Target, a DUF6985 domain-containing protein from Bacillota: MNKQKIKIWGRSFDLPVMIKEYDNNGATDVQKDACSKMGDGSILWDSSKDGVEKYIIKNGLKENGIKEVDNIFKYVMPKSIYIPQTSKRTVGILCDYKFDKEHGLAIVFENEKYKKVGLEDIII

Starting antibody Fv: VH: EVQLLESGGGLVQPGGSLRLSCAASGFTISRYIMNWVRQAPGKGLEWVSSIIILVGMIYYADSVKGRFTISRDNSKNTLYLQMNSLRAEDTAVYYCAGKDVFGNRTVWGQGTTVTVSS VL: DIQMTQSPSSLSASVGDRVTITCRSSQRDLHHVNWYQQKPGKAPKLLIFVVDWLQSGVPSRFRGSGSETDFTLTISGLQPEDSATYYCQQDYDFPYTFGGGTKVEIK

Folding the sequences together gives this model.
Amino acid sequence: MNKQKIKIWGRSFDLPVMIKEYDNNGATDVQKDACSKMGDGSILWDSSKDGVEKYIIKNGLKENGIKEVDNIFKYVMPKSIYIPQTSKRTVGILCDYKFDKEHGLAIVFENEKYKKVGLEDIII
Amino acid sequence: EVQLLESGGGLVQPGGSLRLSCAASGFTISRYIMNWVRQAPGKGLEWVSSIIILVGMIYYADSVKGRFTISRDNSKNTLYLQMNSLRAEDTAVYYCAGKDVFGNRTVWGQGTTVTVSS
Amino acid sequence: DIQMTQSPSSLSASVGDRVTITCRSSQRDLHHVNWYQQKPGKAPKLLIFVVDWLQSGVPSRFRGSGSETDFTLTISGLQPEDSATYYCQQDYDFPYTFGGGTKVEIK
């Protein structure tokens, strides 16, 4: 499986890259460009940290009386990179998520900027 | 609620062919990594093949490459395993299993038995 | 390929005992290791996923743990219905691989 090494929130991962394809046509130019521009991307990936922490607090930690994230990896663990077939350069980091183990979490980046985080169905 | 149902197992001579089916209900396979796992009599579990349906990526164990073909029909919500050039060592119970690509939802079928014997 | 070396191959224990099954991977830093229980004539049943997450409906006496290359399944307070063969499995990288299995007998 094709893997991309990334550094996110101070930790390195070697993640499989899943590129959405229709039939045997391969990746589109937009998808190839997204791959090229993401690089190892530590500044890009780290830009998501505040958004993800706010999501964890709002949607998970309040039920447990916890108001701050001391170690983001207690709650969110990157597992793969997903590149949908869209009109914009889009990269998702798919994660295991402690507060929804069944559905997981997607961190969405568009045109090399953090866009949003949420449960799986937010990625286009 | 969610189920996988394998079918198509049977007795076949060495060198023969057999096609296994795995019908899914209660969920849509399109978001899943679908797998074939087999177990020879008295032996452990052995991964055979996977398809990441959302992205069309396919993987095979070395022991079956060139002989087995994994495929799917999304409109029928069904996974297939075409087994050609069968050998005695392919004798096993074949399980269909799925794992959600985005999460960790997991489902297993009950298996279908393939016997390769003269 | 990632090898999963499971030990012991079998064990015999009494109701109420604490048993530990270990699995060692040939590759460091696996984040996805699963544990399955299989009874004769039945499909494998998922107990633990993502190293230490308990599957819904599985009794809390089952516990997964591990890091880097060493992973364990612990059964605290062994019950008669826990007589089965247990498998570790990595689904971190293809090809997926299973450990050789551990047969647990109650005596």
């Amino acid at each position: 499986m094709n893997k991309q090494k990334i550094k996110i929130w101070g930790r390195s991962f070697d993640l499989p890259v899943m590129i959405k394809e229709y039939d045997n046509n391969g990746a589109t130019d937009v998808q190839k460009d997204a791959c090229s521009k993401m690089g190892d991307g530590s500044i890009l990936w780290d830009s998501s940290k505040d958004g993800v922490e706010k999501y964890i607090i709002k949607n998970g930690l309040k039920e447990n009386g916890i108001k701050e994230v001391d170690n983001i990896f207690k709650y969110v663990m990157p597992k793969s990179i997903y590149i949908p077939q869209t009109s914009k350069r889009t990269v998702g980091i798919l994660c295991d998520y402690k507060f929804d183990k069944e559905h997981g979490l997607a961190i969405v980046f568009e045109n090399e900027k953090y866009k949003k985080v949420g449960l799986e169905d937010i990625i286009i | 609620e969610v189920q996988l149902l394998e079918s198509g197992g049977g007795l076949v001579q060495p060198g023969g062919s057999l096609r296994l089916s795995c019908a899914a209900s209660g969920f849509t396979i399109s978001r899943y990594i679908m797998n074939w796992v087999r177990q020879a009599p008295g032996k452990g579990l052995e991964w055979v093949s996977s398809i990441i349906i959302l992205v069309g990526m396919i993987y095979y164990a070395d022991s079956v490459k060139g002989r087995f073909t994994i495929s799917r029909d999304n409109s029928k919500n069904t996974l297939y395993l075409q087994m050609n050039s069968l050998r005695a060592e392919d004798t096993a119970v074949y399980y269909c299993a799925g794992k959600d690509v985005f999460g960790n939802r997991t489902v297993w079928g009950q298996g279908t038995t393939v016997t390769v014997s003269s | 390929d990632i090898q999963m070396t499971q030990s012991p191959s079998s064990l015999s224990a009494s109701v109420g005992d604490r048993v530990t099954i270990t699995c060692r991977s040939s590759q460091r830093d696996l984040h996805h290791v699963n544990w399955y229980q299989q009874k004769p004539g039945k499909a494998p049943k998922l107990l633990i996923f993502v190293v230490d997450w308990l599957q819904s409906g599985v009794p809390s006496r089952f516990r997964g743990s591990g890091s880097e290359t060493d992973f364990t399944l612990t059964i605290s307070g062994l019950q008669p219905e826990d007589s089965a063969t247990y498998y570790c499995q990595q689904d971190y990288d293809f090809p997926y691989t299973f450990g050789g299995g551990t047969k647990v007998e109650i005596k």

The site spanned target strands bearing Met18, Lys79, Tyr82, Leu94 and Asp96, the loop around Glu102, and helical Glu120. Numbering is sequential along each chain. All structures and binding outcomes were computed, not measured.

## Mutant 1

The edit put tyrosine in place of heavy-chain Phe102, a CDR-H3 residue lying against target Tyr82, Leu94 and Glu120. Predicted binding was reduced. Tyrosine gained target Ile124 and a backbone hydrogen bond with Gly104 but lost Tyr82; its hydroxyl may have suited this largely nonpolar spot poorly.

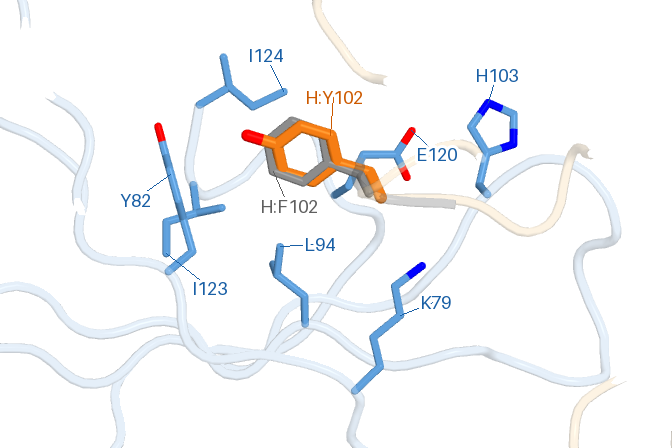
Tyrosine (orange) in place of heavy-chain Phe102 (gray), with target residues including Tyr82, Leu94 and Glu120 (blue). The close-ups each come from a single predicted structure, whose polar contacts are dashed; some don't hold up in repeat predictions, and the text doesn't count them.

## Mutant 2

Histidine was tried in place of heavy-chain Leu54, which touched target Lys20 and Tyr82 from CDR-H2. The mutant scored far below the running best, still the starting design. No reliable pose emerged, so contacts could not explain the drop.

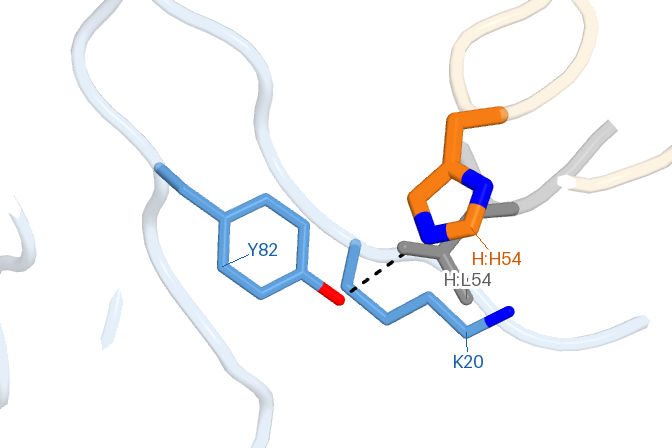
Histidine in place of heavy-chain Leu54, with target Lys20 and Tyr82.

## Mutant 3

Heavy-chain Val55, also in CDR-H2, rested on target Met18 and Ile19. With methionine in its place, predicted binding was essentially unchanged, and valine stayed. Methionine retained only Met18, but its flexible, nonpolar chain was apparently tolerated.

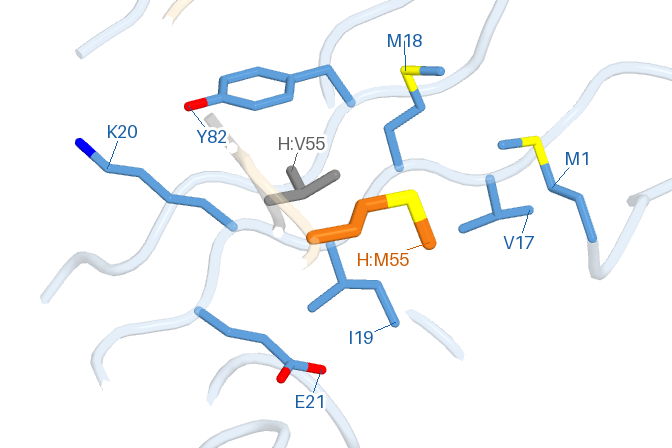
Methionine in place of heavy-chain Val55, with target Met18 and Ile19.

## Mutant 4

Tyrosine in place of heavy-chain Leu54 altered the residue that met target Lys20 and Tyr82. Predicted affinity fell sharply. As with histidine, the complex could not be modelled with confidence; a ring may have fitted poorly here.

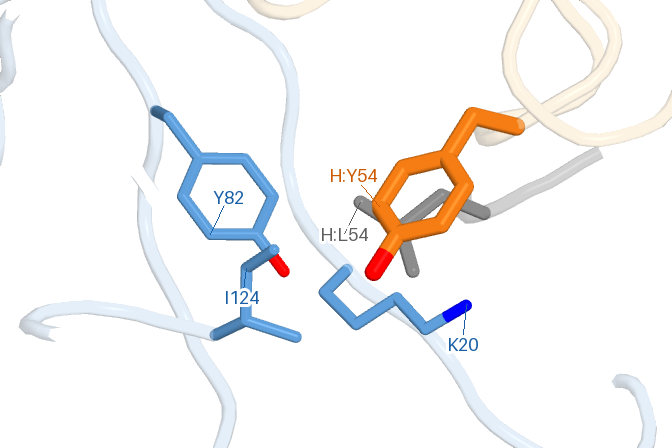
Tyrosine in place of heavy-chain Leu54, with target Lys20, Tyr82 and Ile124.

## Mutant 5

This mutant carried phenylalanine in place of heavy-chain Val55, the neighbor of target Met18 and Ile19. It was far inferior by the score and lacked a dependable pose. Since methionine was tolerated, rigid bulk was a likelier problem than length.

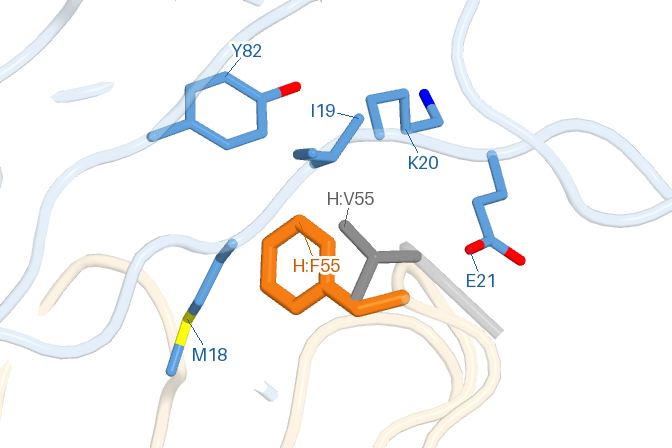
Phenylalanine in place of heavy-chain Val55, with target Met18, Ile19 and Tyr82.

## Mutant 6

Histidine was introduced in place of heavy-chain Asp100, whose negative charge in CDR-H3 sat near target Glu120. Predicted affinity rose greatly, and this became the running best. Histidine only grazed target Lys79 and Glu120, so relief of charge repulsion probably mattered most. Heavy-chain Arg105 also gained contact with target His103, and light-chain Phe49 with Asp96.

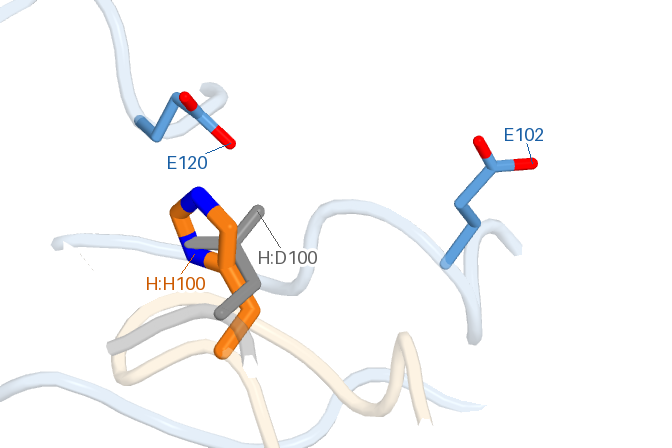
Histidine in place of heavy-chain Asp100, with target Glu102 and Glu120.

## Mutant 7

The edit was lysine in place of heavy-chain Arg105. This CDR-H3 arginine touched target Glu102 and His103, hydrogen-bonded to the Glu102 backbone and formed a salt bridge with Glu120. The mutant was predicted to bind worse. Lysine paired with Glu102 alone, suggesting that charge could not substitute for arginine's broad, multiply bonding guanidinium group.

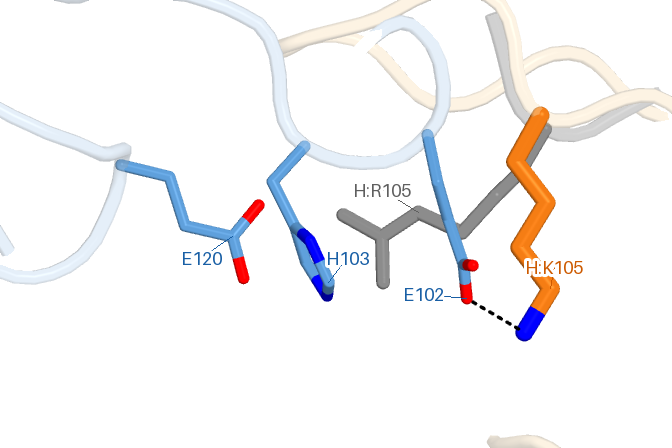
Lysine in place of heavy-chain Arg105, with target Glu102, His103 and Glu120.

## Mutant 8

Two CDR-L3 edits came together: leucine in place of light-chain Tyr92, whose backbone hydrogen-bonded to target Lys3, and tyrosine in place of light-chain Phe94, which touched target Met1. Predicted binding was improved, and both were carried forward. Leu92 merely brushed Lys3 and Tyr94 held no lasting contact. The contacts did not explain the gain, and neither edit could be credited alone.

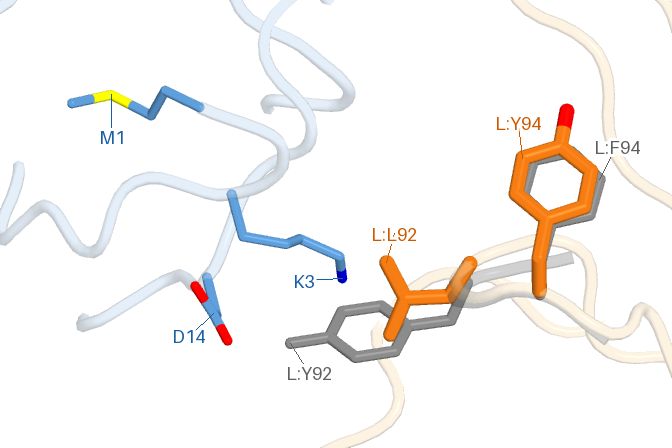
Leucine and tyrosine in place of light-chain Tyr92 and Phe94, respectively, with target Met1, Lys3 and Asp14.

## Mutant 9

Heavy-chain Val101 in CDR-H3 contacted target Met18 and made a backbone hydrogen bond to Lys79. Tyrosine in its place scored far below the running best. Met18 contact survived, but the Lys79 bond disappeared, as did backbone bonds from heavy-chain Gly103 and Asn104. The larger ring probably displaced the loop.

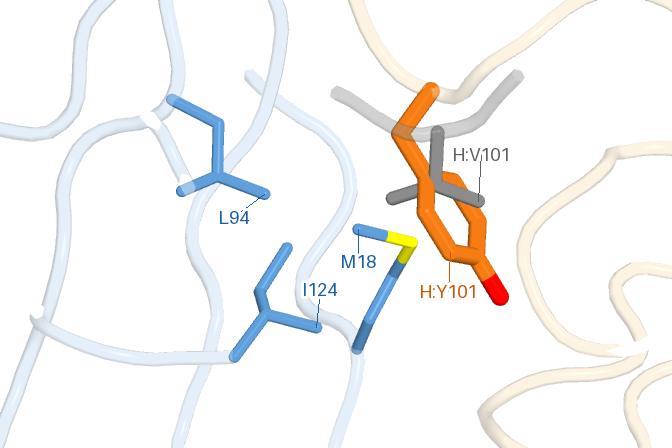
Tyrosine in place of heavy-chain Val101, with target Met18, Leu94 and Ile124.

## Mutant 10

Tyrosine was tested in place of heavy-chain His100, which lightly contacted target Lys79 and Glu120. Predicted affinity held about level, and histidine was retained. Tyrosine hydrogen-bonded to Glu120, while heavy-chain Arg31 lost its salt bridge there. The tie supported the idea that removing aspartate's charge was what counted.

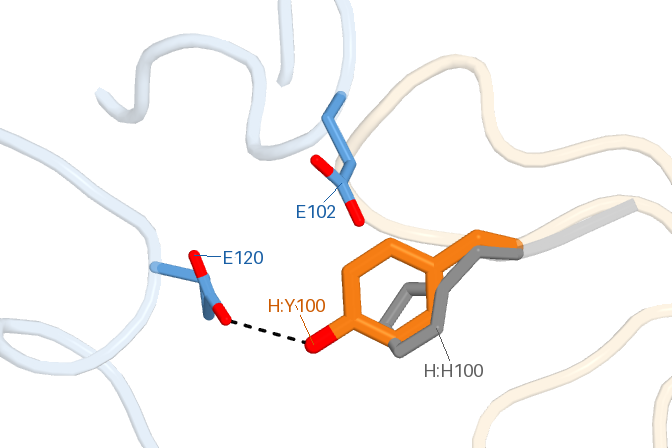
Tyrosine in place of heavy-chain His100, with target Glu102 and Glu120.

## Mutant 11

Threonine in place of heavy-chain Arg105 changed the residue linking target Glu102, His103 and Glu120. The mutant was inferior by the score. Threonine scarcely reached Lys101 and Glu102, and heavy-chain Asn104 lost its backbone bond to Glu102. Like lysine, it seemed unable to reproduce arginine's network.

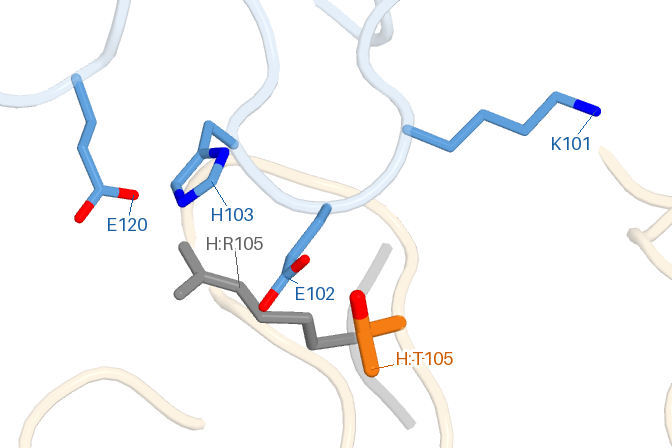
Threonine in place of heavy-chain Arg105, with target Lys101, Glu102, His103 and Glu120.

## Mutant 12

In the running best, heavy-chain Leu54 lay against target Tyr82 and hydrogen-bonded through its backbone to Lys20. With lysine in its place, predicted binding was greatly reduced. Lysine kept Tyr82 but lost the bond, and its charge may have been unwelcome near Lys20.

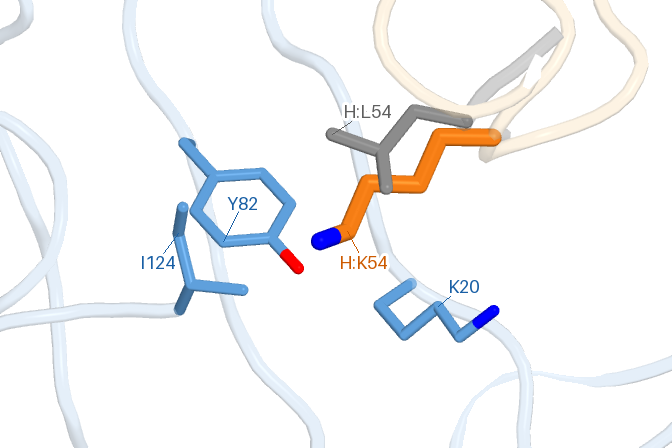
Lysine in place of heavy-chain Leu54, with target Lys20, Tyr82 and Ile124.

## Mutant 13

Valine in place of heavy-chain Leu54 shortened the residue engaging target Lys20 and Tyr82. Predicted affinity fell. The backbone bond to Lys20 persisted, but Tyr82 contact was lost. Together, the edits here suggested a need for an aliphatic side chain of leucine's reach.

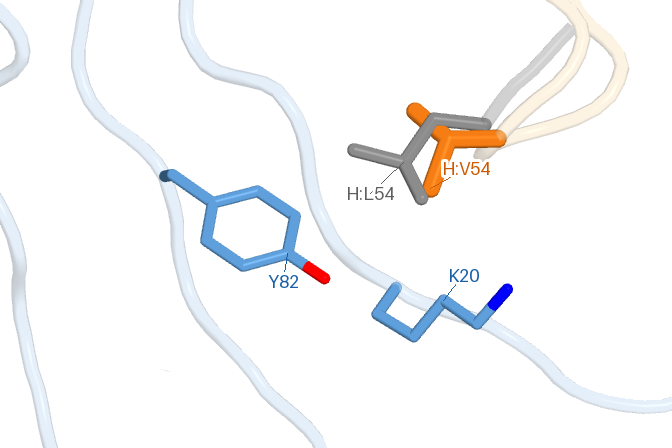
Valine in place of heavy-chain Leu54, with target Lys20 and Tyr82.

## Mutant 14

The edit put tyrosine in place of light-chain Phe49, a framework residue touching target Asp96 and Lys101. This mutant was predicted to bind far worse. Tyrosine made no stable target contact, and heavy-chain Gly103, Asn104 and Arg105 lost hydrogen bonds to target Lys79 or Glu102. The hydroxyl may have lacked room, disturbing CDR-H3.

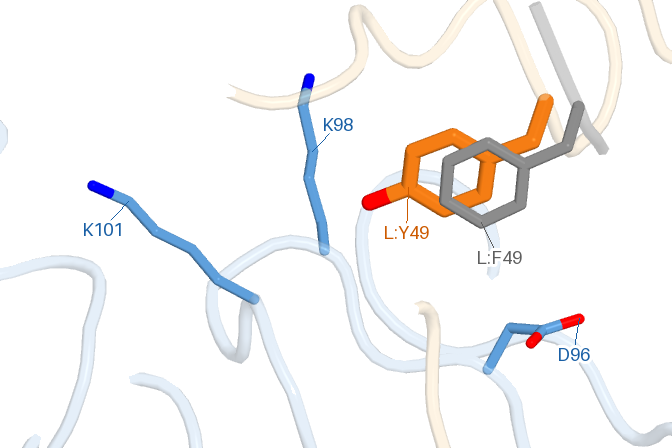
Tyrosine in place of light-chain Phe49, with target Asp96, Lys98 and Lys101.

## Mutant 15

Leucine was tried in place of heavy-chain Phe102, which by then contacted target Leu94, Glu120 and Ile123. It scored above the running best and succeeded it. Leucine nestled against Leu94, Gly104, Leu105 and Glu120, while heavy-chain Arg31 gained a salt bridge with target Asp121 and a hydrogen bond to the Ile124 backbone. A compact aliphatic group apparently fitted better than either aromatic ring.

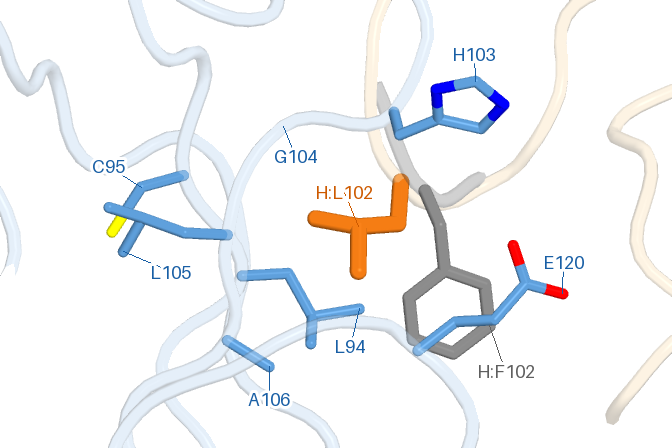
Leucine in place of heavy-chain Phe102, with target Leu94, Gly104, Leu105 and Glu120.

## Mutant 16

This mutant had proline in place of light-chain Leu92, which now rested on target Lys79. Predicted binding was about unchanged, so leucine remained. Proline kept Lys79 and added Pro16, suggesting that either nonpolar residue could serve.

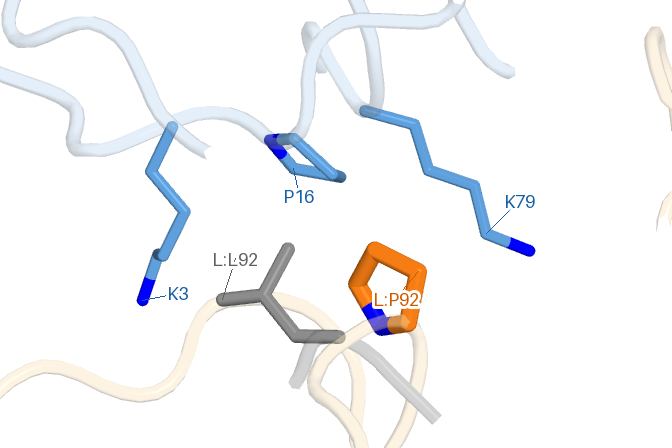
Proline in place of light-chain Leu92, with target Lys3, Pro16 and Lys79.

## Final design

Mutant 15 was best overall, carrying heavy-chain His100 and Leu102 and light-chain Leu92 and Tyr94. It scored far above the starting design, and its interface was modelled confidently.

Final sequence: VH: EVQLLESGGGLVQPGGSLRLSCAASGFTISRYIMNWVRQAPGKGLEWVSSIIILVGMIYYADSVKGRFTISRDNSKNTLYLQMNSLRAEDTAVYYCAGKHVLGNRTVWGQGTTVTVSS VL: DIQMTQSPSSLSASVGDRVTITCRSSQRDLHHVNWYQQKPGKAPKLLIFVVDWLQSGVPSRFRGSGSETDFTLTISGLQPEDSATYYCQQDLDYPYTFGGGTKVEIK

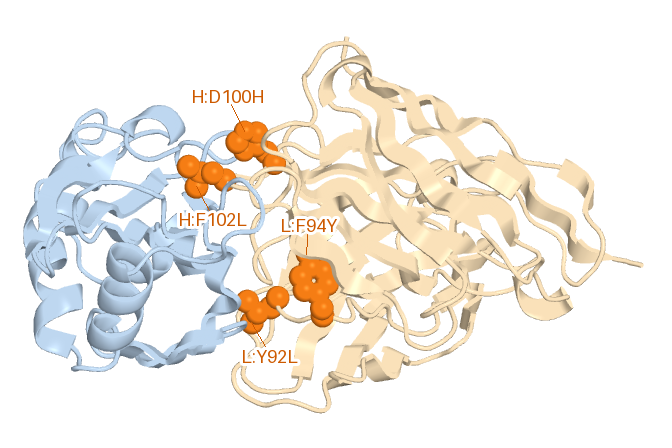
The final complex, with the target pale blue, the binder pale orange and side chains differing from the start as orange spheres.

The predictions favored aliphatic heavy-chain residues against the target's nonpolar surface: Leu54 at Tyr82, valine or methionine at position 55 and Val101 at Met18, and Leu102 at Leu94 and Leu105. Around target Glu120, they favored histidine or tyrosine at heavy-chain position 100 and arginine at 105, with Arg31 supplying further salt bridges. On the light chain, they favored Phe49 against target Asp96 and Lys101, and accepted leucine or proline at position 92. Light-chain His32, Trp53, Asp91 and Asp93 also engaged the target but were not varied.

The predictions disfavored a negative charge near target Glu120, aromatic rings at heavy-chain positions 54, 55 and 101, lysine or valine at 54, lysine or threonine at 105, and an added hydroxyl on the ring at heavy-chain 102 or light-chain 49.